Target, a PIN domain-containing protein: MHSIVLDTSVIVGALRSGQGAGNALLREVAQGNLELLATPALFFEYEEVLKRAEHRIVTAMSEDAVDRFLAALASACRPVEIRYRWRPQLPDANDEMLLEAAVNGQADALVTYNLKHFRTASVRFGLRVMQPGTFLMEMRDG

Starting nanobody: QVQLVESGGGLVQVGGSLRLSCVVSGSISSLGIMGWYRQAPGKRREMVADITNFGLPFYAGSVKGRFTISRDNAKKTSYLQMNNVKPEDTGVYYCRLLTGDDYWGQGTQVTVSS

Structure prediction before any mutation:
């Protein structure tokens, strides 16, 4: 079974549109075909971002709806224990949290729209970094 | 105007099964979270189960393994399959739709008898 870490932007996109690749990945998680990896720090980031007014407007979710969504997501995630730390490789601390979760969790991919942010780290850590649609297609073809 | 209509409540024997349905009528986004809550006499309303629009459920500990929530987005309907019911499951069951707004049904009575 494949395992992934989701960038927050992918989760926002998934909640905006039921027809997009991000939502399809979450449906695969709900069906037990895909494993989500996360840390507590990453979930704090998800909560903070999803509760911003600009995101709640586009997702049509109240803060309570965000709480209910995150409770469901957390119940499906495999928690990642951070065993390996390194000097920061990325200028954005939020991107560093994603890398940390993906490497320590031995994820099959880090799924994000921000491929350029991870170009060097992807090579250094042997980590696949993919957009949601690309990962979904590989999962279904392979 | 958005309305939530529950059905399927009634009397059920301990250890039995019952299936609740909730139909949402009116113009609303399909991206909301649907849920079931319950209230026993003299107690606060408590969450039983939630389900996201992509089908990921969350259960109260007291019902996990016995109850199953599901939804049919095309029919704007959620279902609560209650198996192996216990006396403590007795109460009024409310459907909830949580979007940018918070919608509740009128409730349906479930009574578990020995």
């Amino acid at each position: 079974m494949h395992s992934i870490v989701l960038d927050t932007s992918v989760i926002v996109g998934a909640l905006r549109s039921g027809q997009g690749a991000g939502n399809a990945l979450l449906r695969e998680v709900a069906q037990g075909n895909l494993e989500l990896l996360a840390t507590p720090a990453l979930f704090f980031e998800y909560e903070e971002v999803l509760k911003r007014a600009e995101h709640r407007i586009v997702t049509a979710m109240s803060e309570d709806a965000v709480d209910r969504f995150l409770a469901a997501l957390a119940s499906a995630c495999r928690p990642v224990e951070i065993r390996y730390r390194w000097r920061p490789q990325l200028p954005d601390a939020n991107d560093e949290m994603l890398l940390e979760a993906a490497v320590n969790g031995q994820a099959d991919a880090l799924v994000t729209y921000n491929l350029k942010h991870f170009r060097t780290a992807s090579v250094r850590f042997g980590l696949r970094v993919m957009q949601p649609g690309t990962f979904l297609m590989e999962m279904r073809d392979g | 105007q958005v309305q939530l209509v529950e059905s399927g409540g009634g009397l059920v024997q301990v250890g039995g099964s019952l299936r609740l349905s909730c139909v949402v009528s009116g113009s609303i986004s399909s991206l909301g979270i649907m849920g079931w809550y319950r209230q026993a006499p003299g107690k606060r309303r408590e969450m039983v189960a939630d389900i996201t629009n992509f089908g990921l459920p969350f259960y109260a500990g007291s019902v996990k393994g016995r109850f199953t929530i599901s939804r049919d987005n095309a029919k704007k309907t959620s279902y609560l399959q209650m198996n192996n019911v216990k006396p403590e499951d007795t109460g009024v069951y409310y459907c909830r739709l949580l979007t940018g707004d918070d919608y509740w049904g009128q409730g349906t009575q479930v009574t578990v008898s020995s």

The site is a mostly helical surface, with target L26, R27 and A30 on one side, D64 to A76 on the other, and a loop at A60 to S62. At the start, the binder's I33 in CDR1 and T52, F54, L56 and F58 in CDR2 cover its nonpolar patches. Binder D50 pairs with target R68, and CDR3 pairs R96 with target D64, rests L98 nearby and hydrogen bonds to the loop.

Numbering is sequential along each chain, and all mutations are in the binder. Every structure and effect here comes from comparing computed models, with nothing measured. The baseline is the best design so far.

Trial 1. With R96L and L98F, predicted affinity for the target falls sharply. In CDR3, R96 gives up its salt bridge to target D64, and the leucine finds no lasting contact. F98 keeps target D64 and A65 and reaches R68, which also gains a hydrogen bond from binder Y37. The lost charge pair is a plausible cost, though the new ring may share the blame.

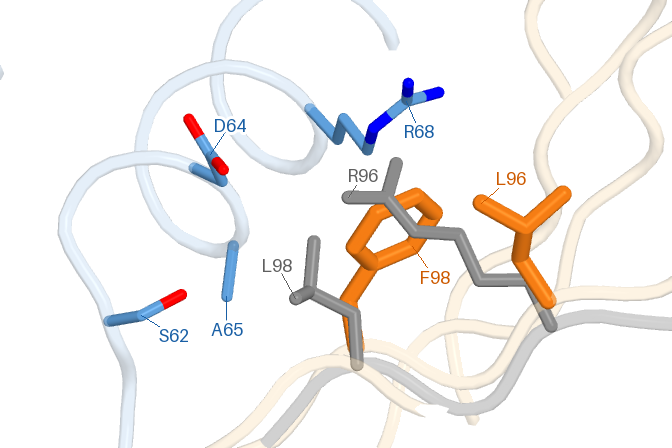
L98F and R96L near target D64, A65 and R68, with old side chains gray, new ones orange and target residues blue. Only one of the repeated predictions is pictured each time, with dashes for its possible hydrogen bonds; the text counts only contacts that most of the models share.

Trial 2. The modelled interaction of the L56D, F58Y variant is far weaker than the baseline's. The model cannot place this variant reliably, so its contacts are unknown. In the baseline, L56 lies against target A30, A72, L73 and A76, a nonpolar patch where a carboxylate would probably shed water without finding a partner. The hydroxyl added at 58 cannot be judged separately.

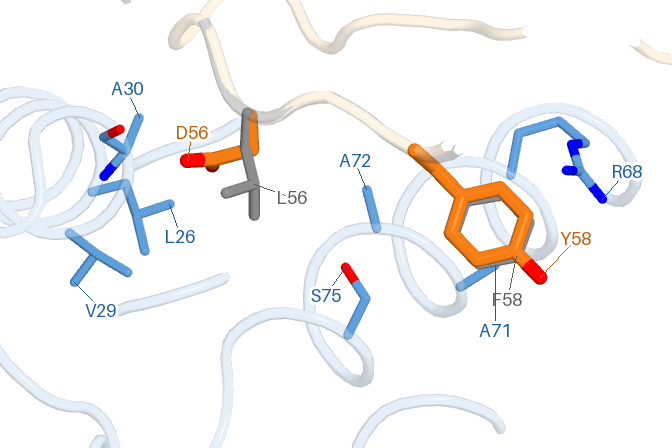
L56D and F58Y laid onto the earlier design's pose, near target A30, A71, A72 and S75.

Trial 3. F58L with G100R is a predicted gain for binding. The smaller L58 keeps target A71 and A72 but lets go of S75, and binder D50 lies less closely against R68 while keeping its salt bridge. R100 retains glycine's backbone hydrogen bond to target A60, and adds side-chain contact with A60 and a hydrogen bond to the backbone of target I57. This extra hold may explain the gain, though neither mutation is tested alone. Both enter the baseline.

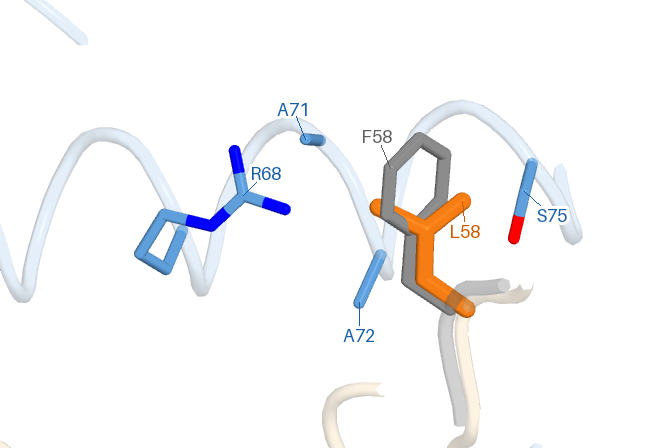
F58L beside target R68, A71, A72 and S75.

Trial 4. The D50E, F54W variant is assessed next, and its computed binding is much weaker than the baseline's. E50 keeps the negative charge but loses the salt bridge to target R68, suggesting that side-chain length matters here. W54 leaves target R27 and spreads over L26, V29, A30, F69, A72 and L73. The broader nonpolar coverage does not rescue the pair.

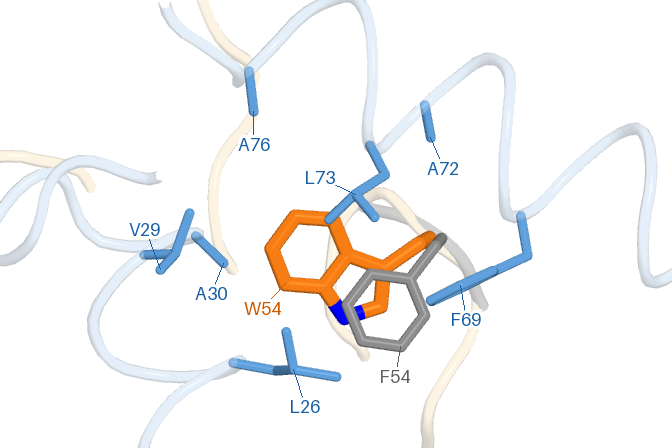
F54W, with the old binder laid onto the new pose, among target L26, V29, A30, F69, A72 and L73.

Trial 5. Given F54V and G55D, affinity is expected to increase. V54 keeps only target L26, losing R27 and F69. Position 55, a glycine that merely grazed target A30, now forms a salt bridge with R27, and the backbone of binder N53 hydrogen bonds to the same arginine. Binder L56 shifts toward target V29 and away from A72 and A76. Polar pairing with R27 plausibly outweighs the lost ring, and both mutations are carried forward.

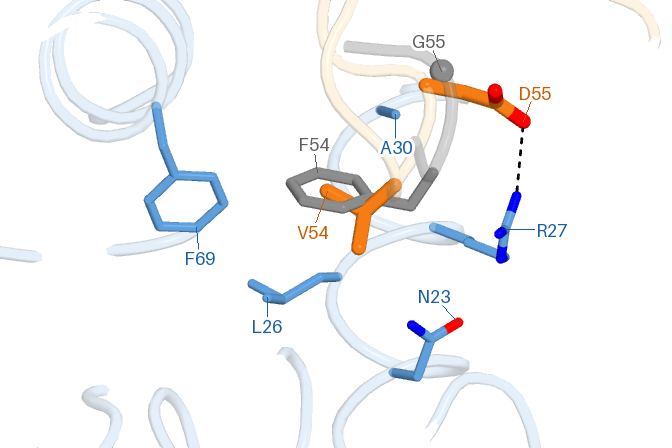
F54V and G55D near target L26, R27, A30 and F69.

Trial 6. The L56V, T99I variant loses a great deal of predicted strength against the baseline. The shorter V56 touches target A30 and A72, where leucine touched V29, A30 and L73. In CDR3, I99 preserves both backbone hydrogen bonds to target S62. Less nonpolar bulk at 56 or the missing hydroxyl at 99 could matter, but the contacts do not account for so large a drop.

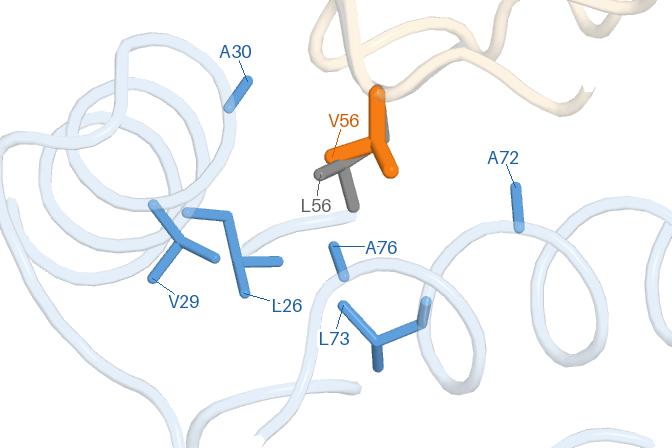
L56V near target V29, A30, A72 and L73.

Trial 7. N53T with L56I is a gain for modelled binding. T53 keeps the backbone hydrogen bond to target R27, while I56 trades V29 and L73 for A72 and retains A30. Elsewhere, binder V54 now meets target R27, and L98 meets R68. Since I56 touches the same residues as valine did in trial 6, the gain may reflect a subtler fit of CDR2. Both mutations join the baseline.

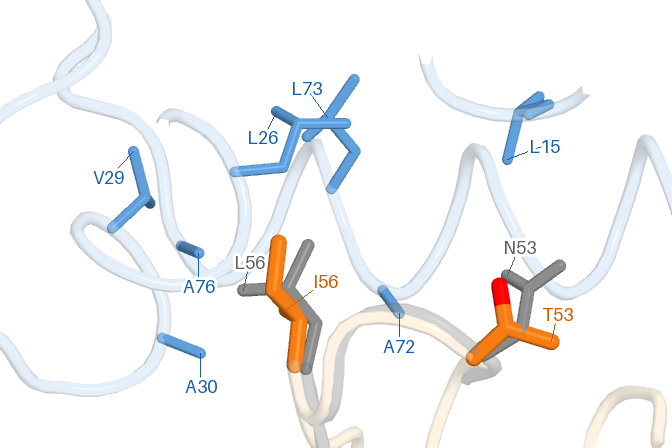
L56I and N53T near target L26, V29, A30, A72 and L73.

Trial 8. For the S30Y, L98I variant, computed binding is weaker than the baseline's. In CDR1, Y30 rests against target A60, which serine only brushed. I98 keeps target A65 but loses D64 and R68. Isoleucine branches closer to the backbone than leucine, and that shape may fit this spot poorly.

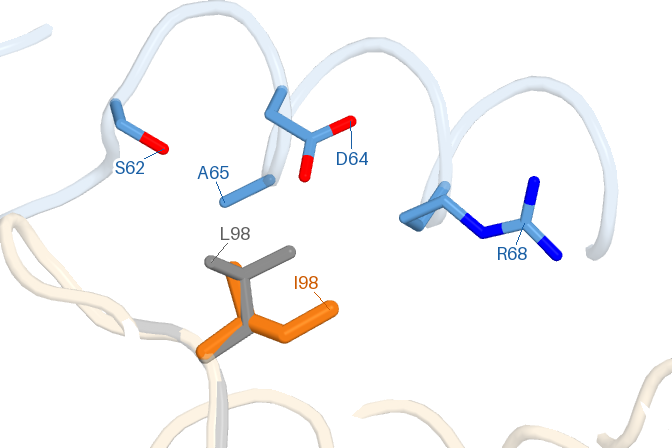
L98I beside target S62, D64, A65 and R68.

Trial 9. With I33R and T99V, affinity will probably drop steeply. No dependable binding arrangement emerges. Baseline I33 sits against target A65, R68 and F69, so arginine would bring a long, positive side chain into a largely nonpolar spot beside another arginine. T99V also removes a hydroxyl near target S62, and the two effects cannot be separated.

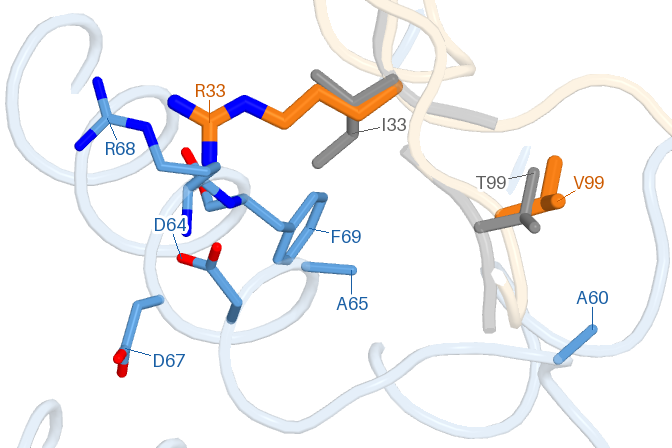
I33R and T99V laid onto the earlier design's pose, near target A60, A65, R68 and F69.

Trial 10. The predicted interaction of the D55Q, L98D variant is much weaker than the baseline's. Neutral Q55 loses the salt bridge to target R27 and only skims A30. D98 gains a salt bridge to target R68 but sits close to the like-charged D64. Although binder R96 now touches R68, the backbone hydrogen bonds from T53 to target R27 and from T99 to target S62 disappear. Both edges of the interface seem to loosen.

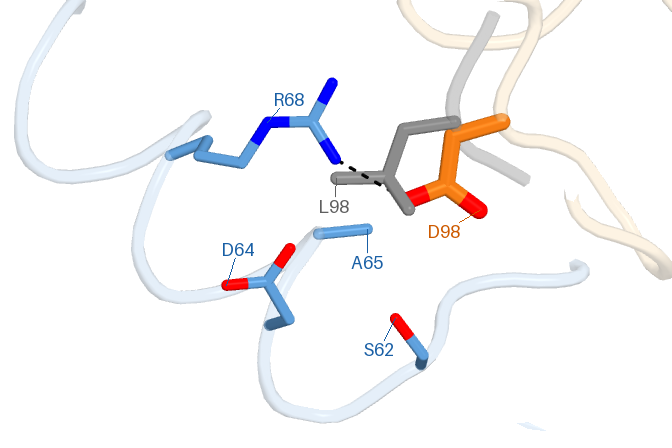
L98D beside target S62, D64, A65 and R68.

Trial 11. I33L with T52L is a large predicted loss for binding. The model finds no trustworthy placement for the variant. In the baseline, both binder residues touch target F69, and both branch at the first side-chain carbon. Two leucines change that shape and add bulk at 52, so the fit around F69 may demand more than nonpolar character.

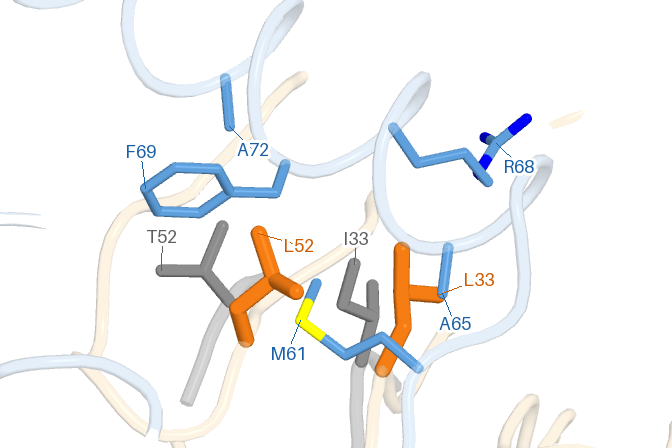
I33L and T52L near target A65, R68, F69 and A72.

Trial 12. Next is the D50E, L58K variant, whose modelled binding is far below the baseline's. Its position on the target is uncertain. E50 already failed to reach a steady pairing with target R68 in trial 4, and K58 would put a charge where leucine covers target A71 and A72. Either could be responsible.

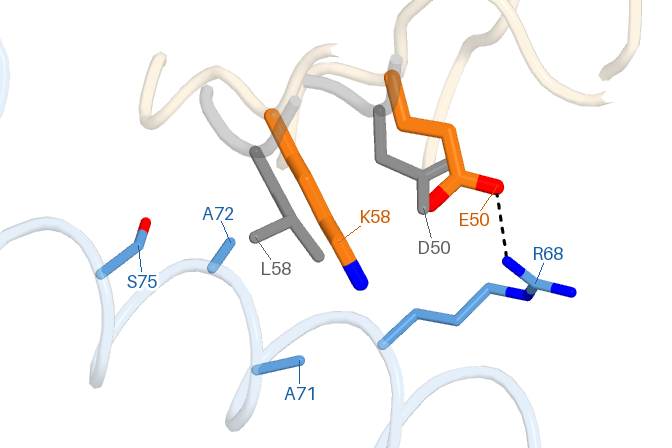
L58K and D50E near target R68, A71, A72 and S75.

Trial 13. Under L58K and L98F, expected affinity decreases greatly. Again the complex cannot be modelled with confidence, this time with binder D50 intact. That adds suspicion to lysine over target A71 and A72. However, F98, which replaces the leucine against target D64, A65 and R68, also appeared in the large loss of trial 1, so neither mutation is isolated.

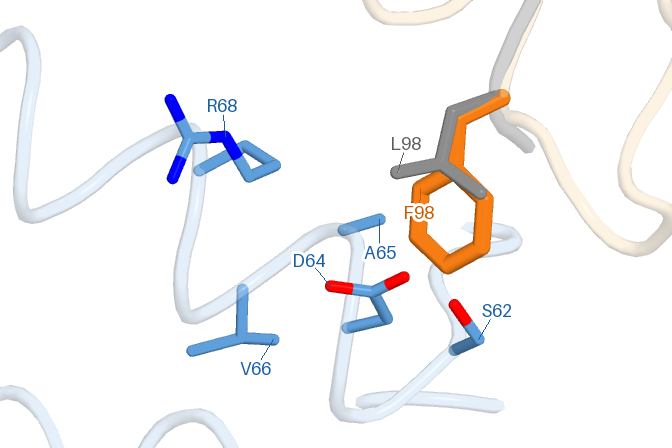
L98F laid onto the earlier design's pose, near target D64, A65 and R68.

Trial 14. The T53L, L98Y variant loses computed strength against the baseline. L53 keeps the backbone hydrogen bond to target R27 and reaches L15, but binder V54 loses contact with R27. Y98 touches the same target residues as leucine: D64, A65 and R68. The larger side chains may disturb the fit, though the contacts offer little explanation.

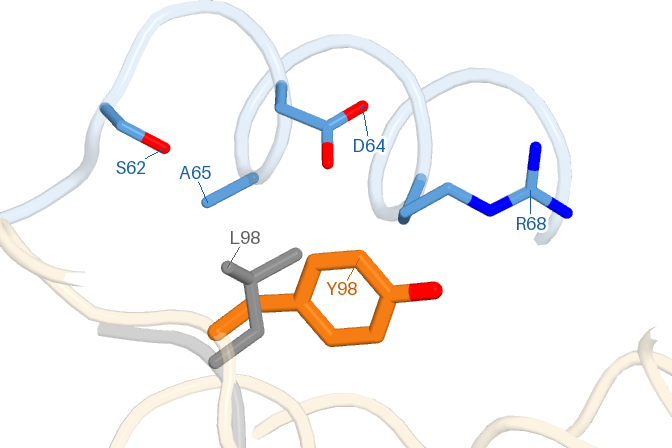
L98Y beside target S62, D64, A65 and R68.

Trial 15. S30Y with L98S is predicted to be roughly binding-neutral. Y30 again lies against target A60. S98 exchanges leucine's contacts for a hydrogen bond to target R68, binder R96 also touches R68, and T99 loses one hydrogen bond to target S62. Because trial 8 shares S30Y, serine fares better than isoleucine at 98 in that setting, perhaps because its hydrogen bond offsets the lost bulk. The baseline is unchanged.

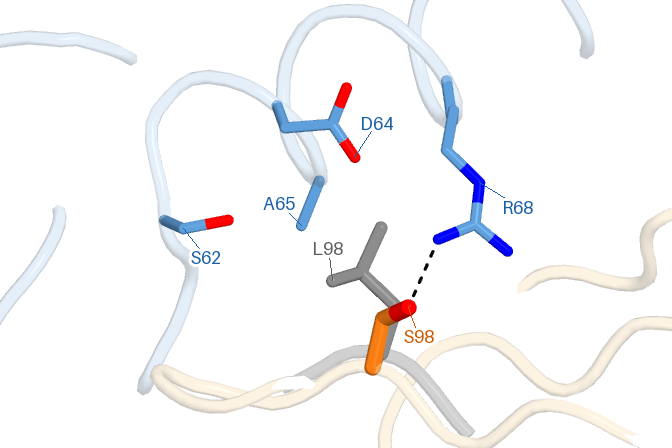
L98S beside target S62, D64, A65 and R68.

Trial 16. For the I33Y, T52V variant, predicted binding is far weaker than the baseline's. Y33 keeps target R68 but loses A65 and F69, while V52 extends from F69 to R68 and A72. Binder T53 and I56 gain contact with target L15 and L73, respectively. Three polar links break, however: binder T53 to R27, P57 to S75, and R96 to D64. The bulky ring may be shifting the binder out of register.

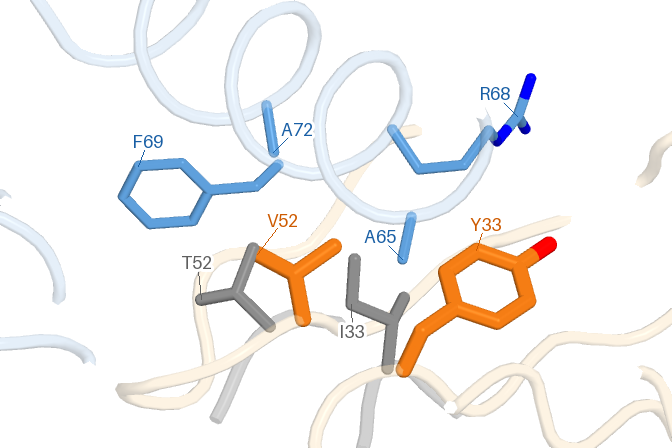
T52V and I33Y near target A65, R68, F69 and A72.

The best design is the baseline from trial 7, carrying N53T, F54V, G55D, L56I, F58L and G100R. Its interface is modelled with confidence, and it is predicted to bind far better than the start.

Final nanobody: QVQLVESGGGLVQVGGSLRLSCVVSGSISSLGIMGWYRQAPGKRREMVADITTVDIPLYAGSVKGRFTISRDNAKKTSYLQMNNVKPEDTGVYYCRLLTRDDYWGQGTQVTVSS

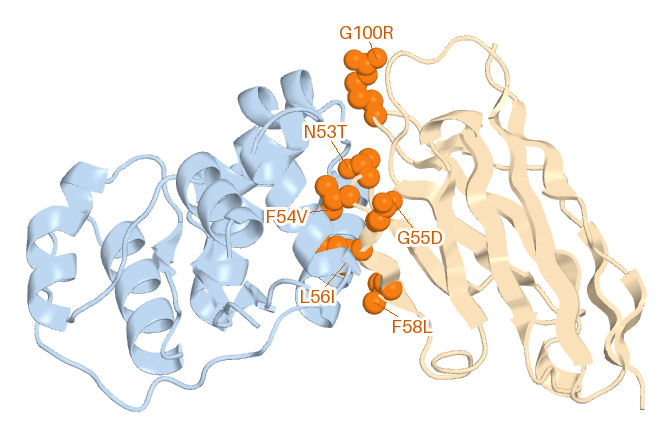
The whole final complex, with the target pale blue, the binder pale orange and side chains that differ from the start as orange spheres.

For this target, the predictions favor a compact nonpolar center ringed by matched charges, with the caution that mutations were only tested in pairs. Binder I33 and T52 fit against target F69, and modest aliphatic side chains, V54, I56 and L58, cover target L26, A30, A71 and A72. Around them, aspartate at 50 pairs with target R68, aspartate at 55 with R27, and arginine at 96 with D64. The backbones of binder T53, P57, T99 and R100 hydrogen bond to target R27, S75, S62 and A60, respectively, and R100 adds side-chain contact with A60. Position 98 suits leucine, and tolerates serine alongside S30Y.

The predictions disfavor variants with a charge at 33, 56 or 58, glutamate at 50, a ring or aspartate at 98, or a nonpolar replacement for T99. Broader contact from a large side chain is no guarantee of better predicted binding, and every variant seen to lose one of the three salt bridges fares far worse.